Tuning a minibinder against a Methylibium phasin

The starting design is a 72-residue minibinder that lays two helices along a largely helical target, a phasin domain-containing protein from Methylibium.

Target sequence: MAAETPVNLQDILQAFEAWEAVAAEYKRLLQTTASLGADMNWTVMSELIDRMSDARERWLDMSQRYCDEMAQLKFSGSTK

Starting binder: MPSEDEAAQRERARRFLARVTDEFFEQMVRFYRVFSGNAPETGEDLELLIRYYRRMMRAYEKIVEFKDELLR

A model of the two together, with the target as the first chain:
Amino acid sequence: MAAETPVNLQDILQAFEAWEAVAAEYKRLLQTTASLGADMNWTVMSELIDRMSDARERWLDMSQRYCDEMAQLKFSGSTK
Amino acid sequence: MPSEDEAAQRERARRFLARVTDEFFEQMVRFYRVFSGNAPETGEDLELLIRYYRRMMRAYEKIVEFKDELLR
Repeated sequence: MAAETPVNLQDILQAFEAWEAVAAEYKRLLQTTASLGADMNWTVMSELIDRMSDARERWLDMSQRYCDEMAQLKFSGSTK
Repeated sequence: MPSEDEAAQRERARRFLARVTDEFFEQMVRFYRVFSGNAPETGEDLELLIRYYRRMMRAYEKIVEFKDELLR
């Protein structure tokens, strides 16, 4: 049960790095498919792109929550 | 007999995808370098971050559009 805890910058960086890791796997598959020259493995490719999208959405959601929390603190009269 | 034009179009599509993926990864690395250091401290850093973000997202959207067209 995570969710309502404050998001810090380390969490955002980890989410970005997870997205980067899936993107690297996707790039490697694309390069391997080009080298073999035959069939694009569309099932694996589609699954990797879906996982890239999930990781991207998670990173964007964490970034949005962080920005919302920072804006809330500024509007409440807290420090910058 | 039908495949020569299709094979050529698929080869062009594969080269296009590889190029967009390379650009996506390059922008991603540039974005990460600015983002992972510190929060943007100057207006120039913020403008770079936004520029790399937009280019990264644009390249990513082309990857998704390409997938959607081929799997459709």

Every structure and binding outcome here is calculated, and none has been measured.

The binder's Phe24, Met28, Phe31, Met56 and Met57 gather around an aromatic patch formed by target Phe16, Trp19 and Trp59. Further along, binder Leu70 and Leu71 rest on target Trp42. Salt bridges join binder Asp22 to target Lys27 and binder Lys67 to target Asp50. Each step mutates the reference, meaning the best binder so far, and is judged against it.

1. Problem: Binder Arg14 touches target Met40, Phe31 meets target Phe16 and Trp59, and Leu70 meets target Trp42. What do R14E, F31H and L70I do together? Solution: The variant is predicted to bind worse and is dropped. It has no reliably modelled position on the target, so contacts cannot show which mutation matters.

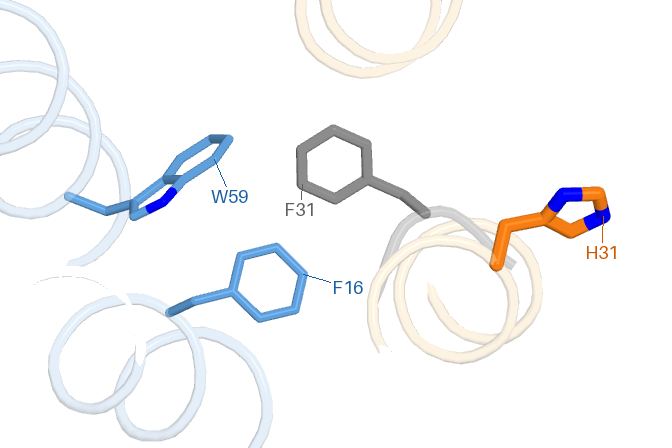
F31H overlaid on the reference pose, with the old side chain gray, the new one orange, and target Phe16 and Trp59 blue. Only one of the repeated predictions is pictured each time, with dashes for its possible hydrogen bonds; the description keeps to bonds found in a majority of the models.

2. Problem: Binder Tyr32 lies on target Leu13 and Phe16 and hydrogen-bonds to Glu17. Binder Tyr53 touches target Trp59, while Lys67 pairs with target Asp50. How do Y32W, Y53S and K67M fare? Solution: Predicted affinity is lower, so the reference stays. The pose is uncertain. Methionine cannot form the salt bridge and serine offers little packing surface, either of which may contribute.

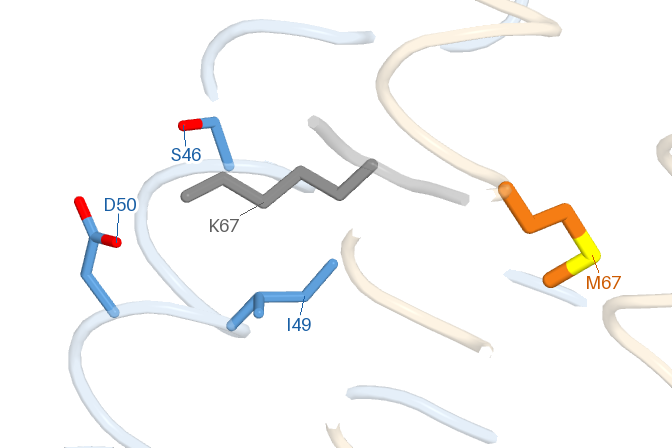
K67M overlaid on the reference pose, near target Ser46, Ile49 and Asp50.

3. Problem: Binder Arg14 leans on Met40 in a target loop. What happens with R14W alone? Solution: The calculation disfavors it, and arginine stays. No dependable pose emerges, though a bulky, rigid ring may be hard to accommodate here.

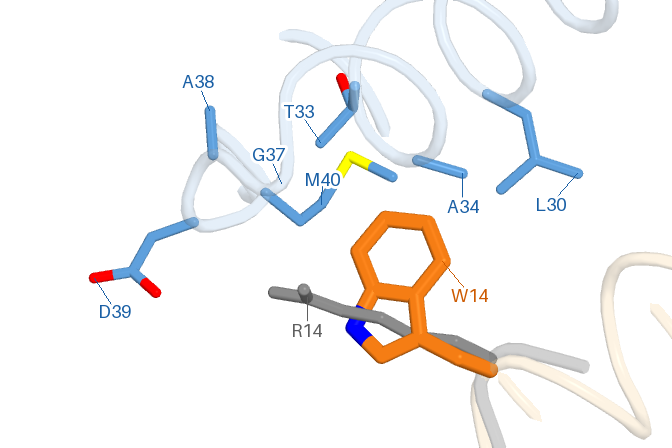
R14W with target residues including Leu30, Ala34 and Met40.

4. Problem: Binder Lys67 runs past target Ser46 and Ile49 to pair with Asp50. What is the effect of K67H? Solution: Computed binding goes down, and lysine is retained. The variant's placement is unclear, but histidine, shorter and mostly uncharged, is probably a poorer partner for the aspartate.

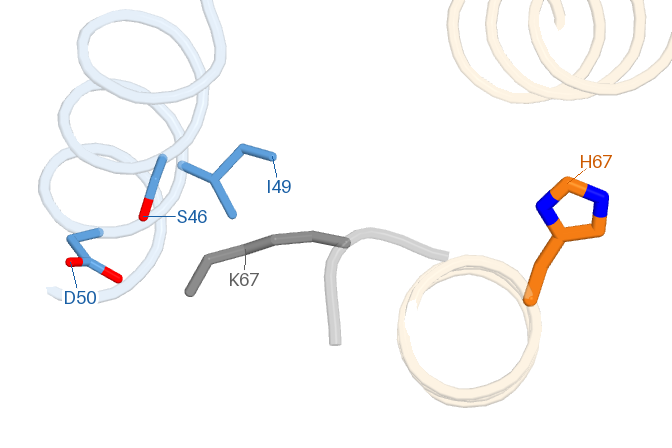
K67H superimposed on the reference pose, beside target Ser46, Ile49 and Asp50.

5. Problem: Binder Met56 sits among target Phe16, Trp19 and Trp59. How does M56F compare? Solution: It is expected to reduce affinity and is set aside. Without a trustworthy pose the reason is tentative: flexible methionine may fit between these rings where a rigid ring cannot.

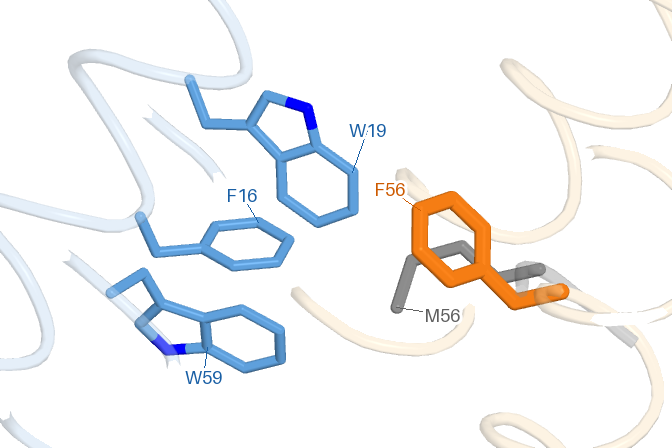
M56F superimposed on the reference pose, among target Phe16, Trp19 and Trp59.

6. Problem: Binder Arg14 touches target Met40, and Tyr32 contacts target Leu13, Phe16 and Glu17. What follows from R14L with Y32R? Solution: The pair is predicted to bind better and enters the reference. Leu14 settles against target Leu30 and Ala34. Arg32 keeps tyrosine's neighbors and forms salt bridges with target Glu17 and Glu20. Each plausibly suits its surroundings, nonpolar in one case and acidic in the other, but this step cannot divide the credit.

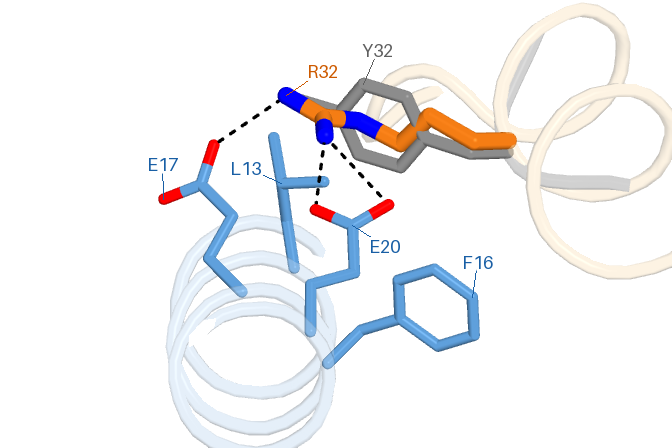
Y32R with target Leu13, Phe16, Glu17 and Glu20.

7. Problem: Binder Tyr60 lies against target Trp19, Met52 and Arg56 and hydrogen-bonds to Ser53. What does removing its hydroxyl through Y60F do? Solution: Predicted affinity is higher, and Phe60 is carried forward. The ring keeps those neighbors and now simply rests against Ser53, while binder Met57 loses contact with target Trp59. The hydrogen bonding may not have repaid the cost of taking a hydroxyl out of water.

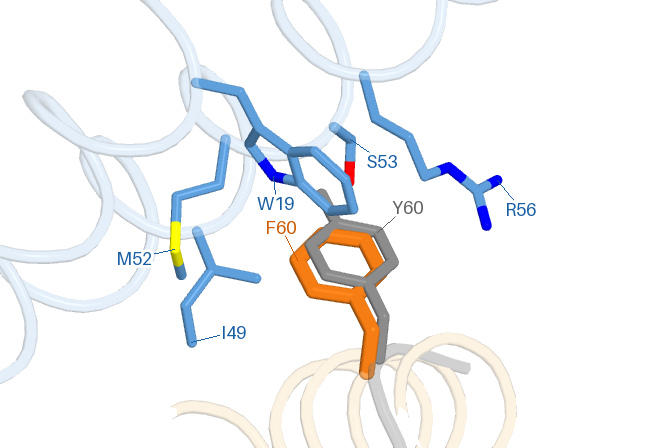
Y60F with target Trp19, Ile49, Met52, Ser53 and Arg56.

8. Problem: Binder Phe25 covers target Ala23, Ala24 and Lys27. How does the design respond to F25V? Solution: The calculation favors valine, which joins the reference. It only grazes target Ala23 and Lys27. Elsewhere, binder Phe35 gains target Leu9, and Arg32 stops packing against target Glu17. These contacts do not clearly explain the gain, although a smaller side chain may let the helices settle together.

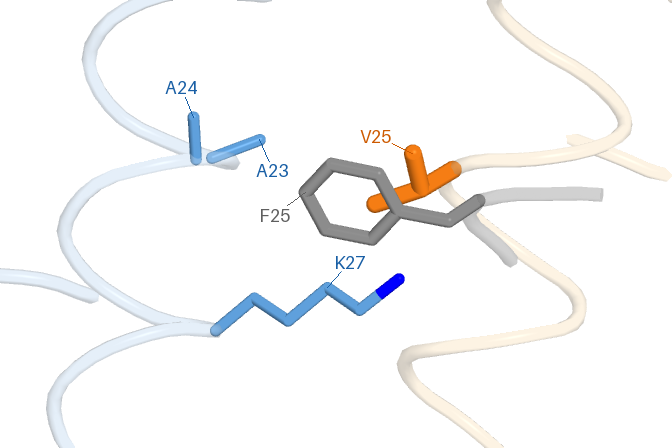
F25V opposite target Ala23, Ala24 and Lys27.

9. Problem: Binder Leu17 now contacts target Leu30 and Trp42, Ala18 brushes target Leu30, and Asn38, in a binder loop, brushes target Leu9. What comes of L17I, A18G and N38G? Solution: Computed binding goes up, and all three are kept. Ile17 lightly touches target Tyr26, Leu30 and Met45, Gly18 stays just within reach of Leu30, and Gly38 has no lasting contact. Binder Val25 and Phe66 gain packing against target Ala23 and Met45, respectively. The benefit may therefore be an indirect adjustment of fit, attributable to no single mutation.

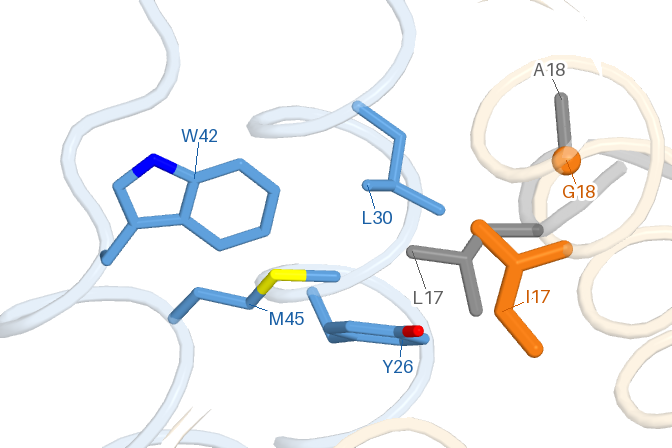
L17I and A18G with target Tyr26, Leu30, Trp42 and Met45.

10. Problem: Binder Phe24 rests on target Trp19 and Ala23. What does adding a hydroxyl through F24Y do? Solution: Predicted affinity is far lower, so phenylalanine stays. Tyr24 hydrogen-bonds to target Trp19 and reaches Met52, but binder Leu14, Met56 and Phe60 lose their respective contacts with target Trp42, Trp59 and Trp19. Despite some new packing elsewhere, making room for the hydroxyl seems to disturb the wider interface.

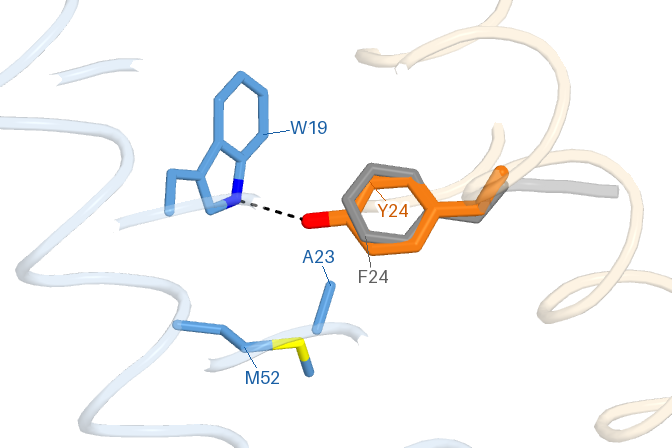
F24Y beside target Trp19, Ala23 and Met52.

11. Problem: Binder Arg32 lies along target Leu13, Phe16 and Glu17 and forms a salt bridge with Glu20. What if R32Y restores the starting residue? Solution: This variant is predicted to bind much worse, and arginine remains. No reliable pose is found, but the single mutation suggests that positive charge matters beside these glutamates.

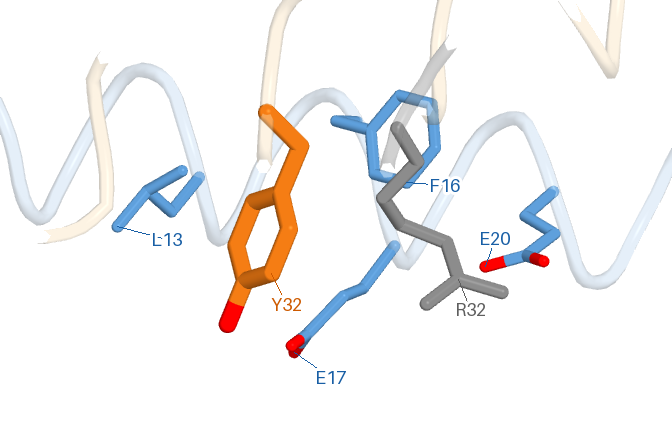
R32Y with target Leu13, Phe16, Glu17 and Glu20.

12. Problem: Binder Phe24 meets target Trp19 and Ala23, Phe31 meets target Phe16 and Trp59, and Lys67 pairs with target Asp50. How do F24Y, F31H and K67R perform? Solution: The combination is strongly disfavored by the calculation and is discarded. Tyr24 again hydrogen-bonds to Trp19, His31 keeps both aromatic neighbors, and Arg67 preserves the salt bridge. However, binder Thr21 loses its hydrogen bond to target Tyr26, and binder Leu14 and Met56 again part from target Trp42 and Trp59. F24Y could suffice to explain the drop, so K67R cannot be judged.

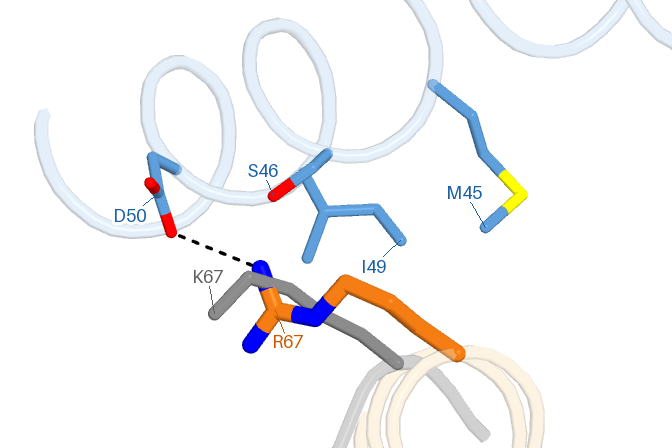
K67R near target Met45, Ser46, Ile49 and Asp50.

13. Problem: Binder Ile17 skims target Tyr26, Leu30 and Met45, Phe31 sits against target Phe16 and Trp59, and binder Glu41 has no stable target partner. What results from I17L, F31H and E41L? Solution: Computed binding goes down sharply, leaving the reference unchanged. Leu17 presses on target Leu30, His31 keeps its neighbors, and Leu41 stays unengaged, while binder Phe66 loses target Met45. F31H, shared with the previous step, is a possible cause but is not isolated here.

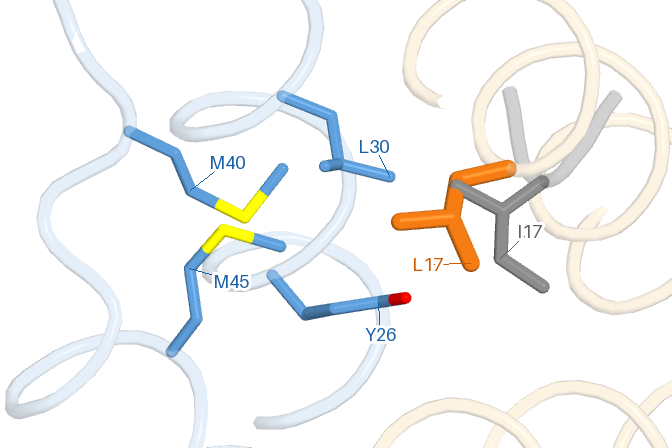
I17L with target Tyr26, Leu30, Met40 and Met45.

14. Problem: Binder Ile17 lightly contacts the area around target Leu30, Phe24 lies on target Trp19 and Ala23, and Arg32 pairs with target Glu20. What do I17M, F24L and R32W bring? Solution: They are expected to reduce affinity greatly, and none is kept. The pose is too uncertain to interpret. Losing the charge at position 32 probably contributes, as in step 11, and losing the ring at 24 may too.

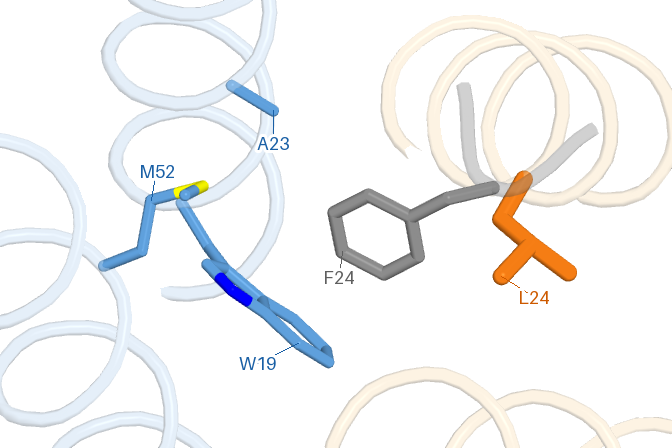
F24L overlaid on the reference pose, near target Trp19, Ala23 and Met52.

15. Problem: Binder Phe31 nestles against target Phe16 and Trp59. What does F31H do by itself? Solution: The design is predicted to bind far worse, so Phe31 stays. His31 keeps Trp59 but loses Phe16. A smaller, more polar ring apparently suits this patch poorly, which may also help explain steps 1, 12 and 13.

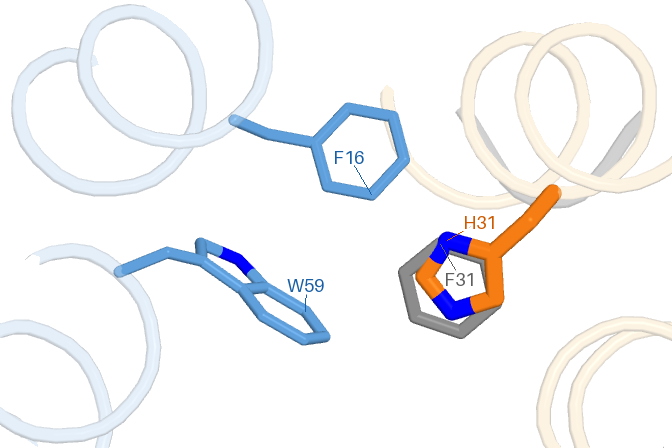
F31H beside target Phe16 and Trp59.

16. Problem: Binder Tyr53 touches target Trp59, Phe60 contacts target Trp19, Met52, Ser53 and Arg56, and Leu71 meets target Trp42 and Ser46. How do Y53F, F60L and L71M compare? Solution: Predicted affinity is lower, and the reference stands. Phe53 adds target Leu60, but binder Leu60 loses target Ser53, and Met71 leaves Trp42 and only brushes Ser46. Other contacts shift in both directions. Thinner packing at binder positions 60 and 71 may outweigh the gains, though the effects cannot be separated.

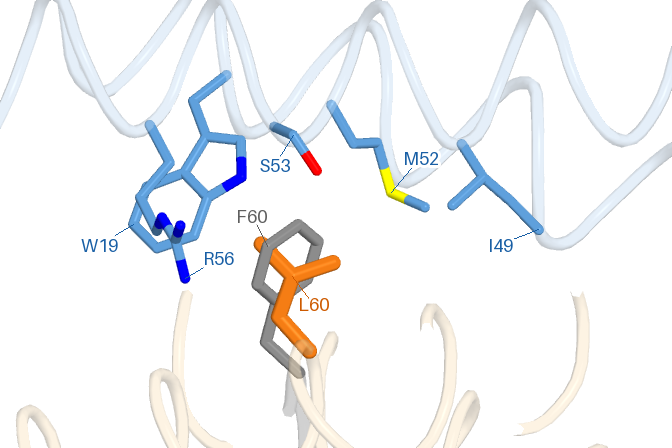
F60L with target Trp19, Ile49, Met52, Ser53 and Arg56.

The best design is the reference from step 9, carrying R14L, L17I, A18G, F25V, Y32R, N38G and Y60F. It is predicted to bind far better than the start, and its interface is modelled with confidence.

Final binder: MPSEDEAAQRERALRFIGRVTDEFVEQMVRFRRVFSGGAPETGEDLELLIRYYRRMMRAFEKIVEFKDELLR

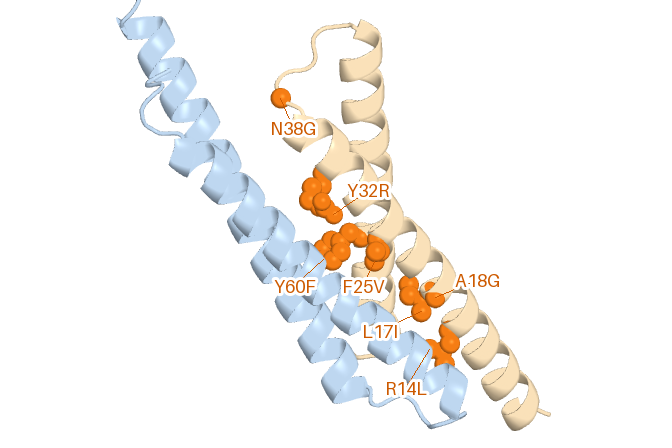
The final complex, with the target pale blue, the binder pale orange, and side chains that differ from the start shown as orange spheres.

For this target, the predictions favor a nonpolar binder core over target Phe16, Trp19 and Trp59, with phenylalanine at binder positions 24, 31 and 60 and flexible methionine at 56. They also favor positive charges on either side: Arg32 for target Glu20 and Lys67 for target Asp50. Valine is preferred to phenylalanine at 25. In the final model, binder Leu14, Phe66, Leu70 and Leu71 surround target Trp42, while binder Thr21 and Asp22 make polar links to target Tyr26 and Lys27, although their individual contributions are untested.

The calculations argue against hydroxyls on the rings at binder positions 24 and 60, histidine at 31 or 67, tryptophan at 14, phenylalanine at 56, and neutral aromatics at 32. In the core they favor well-fitted nonpolar side chains even over ones that add a hydrogen bond.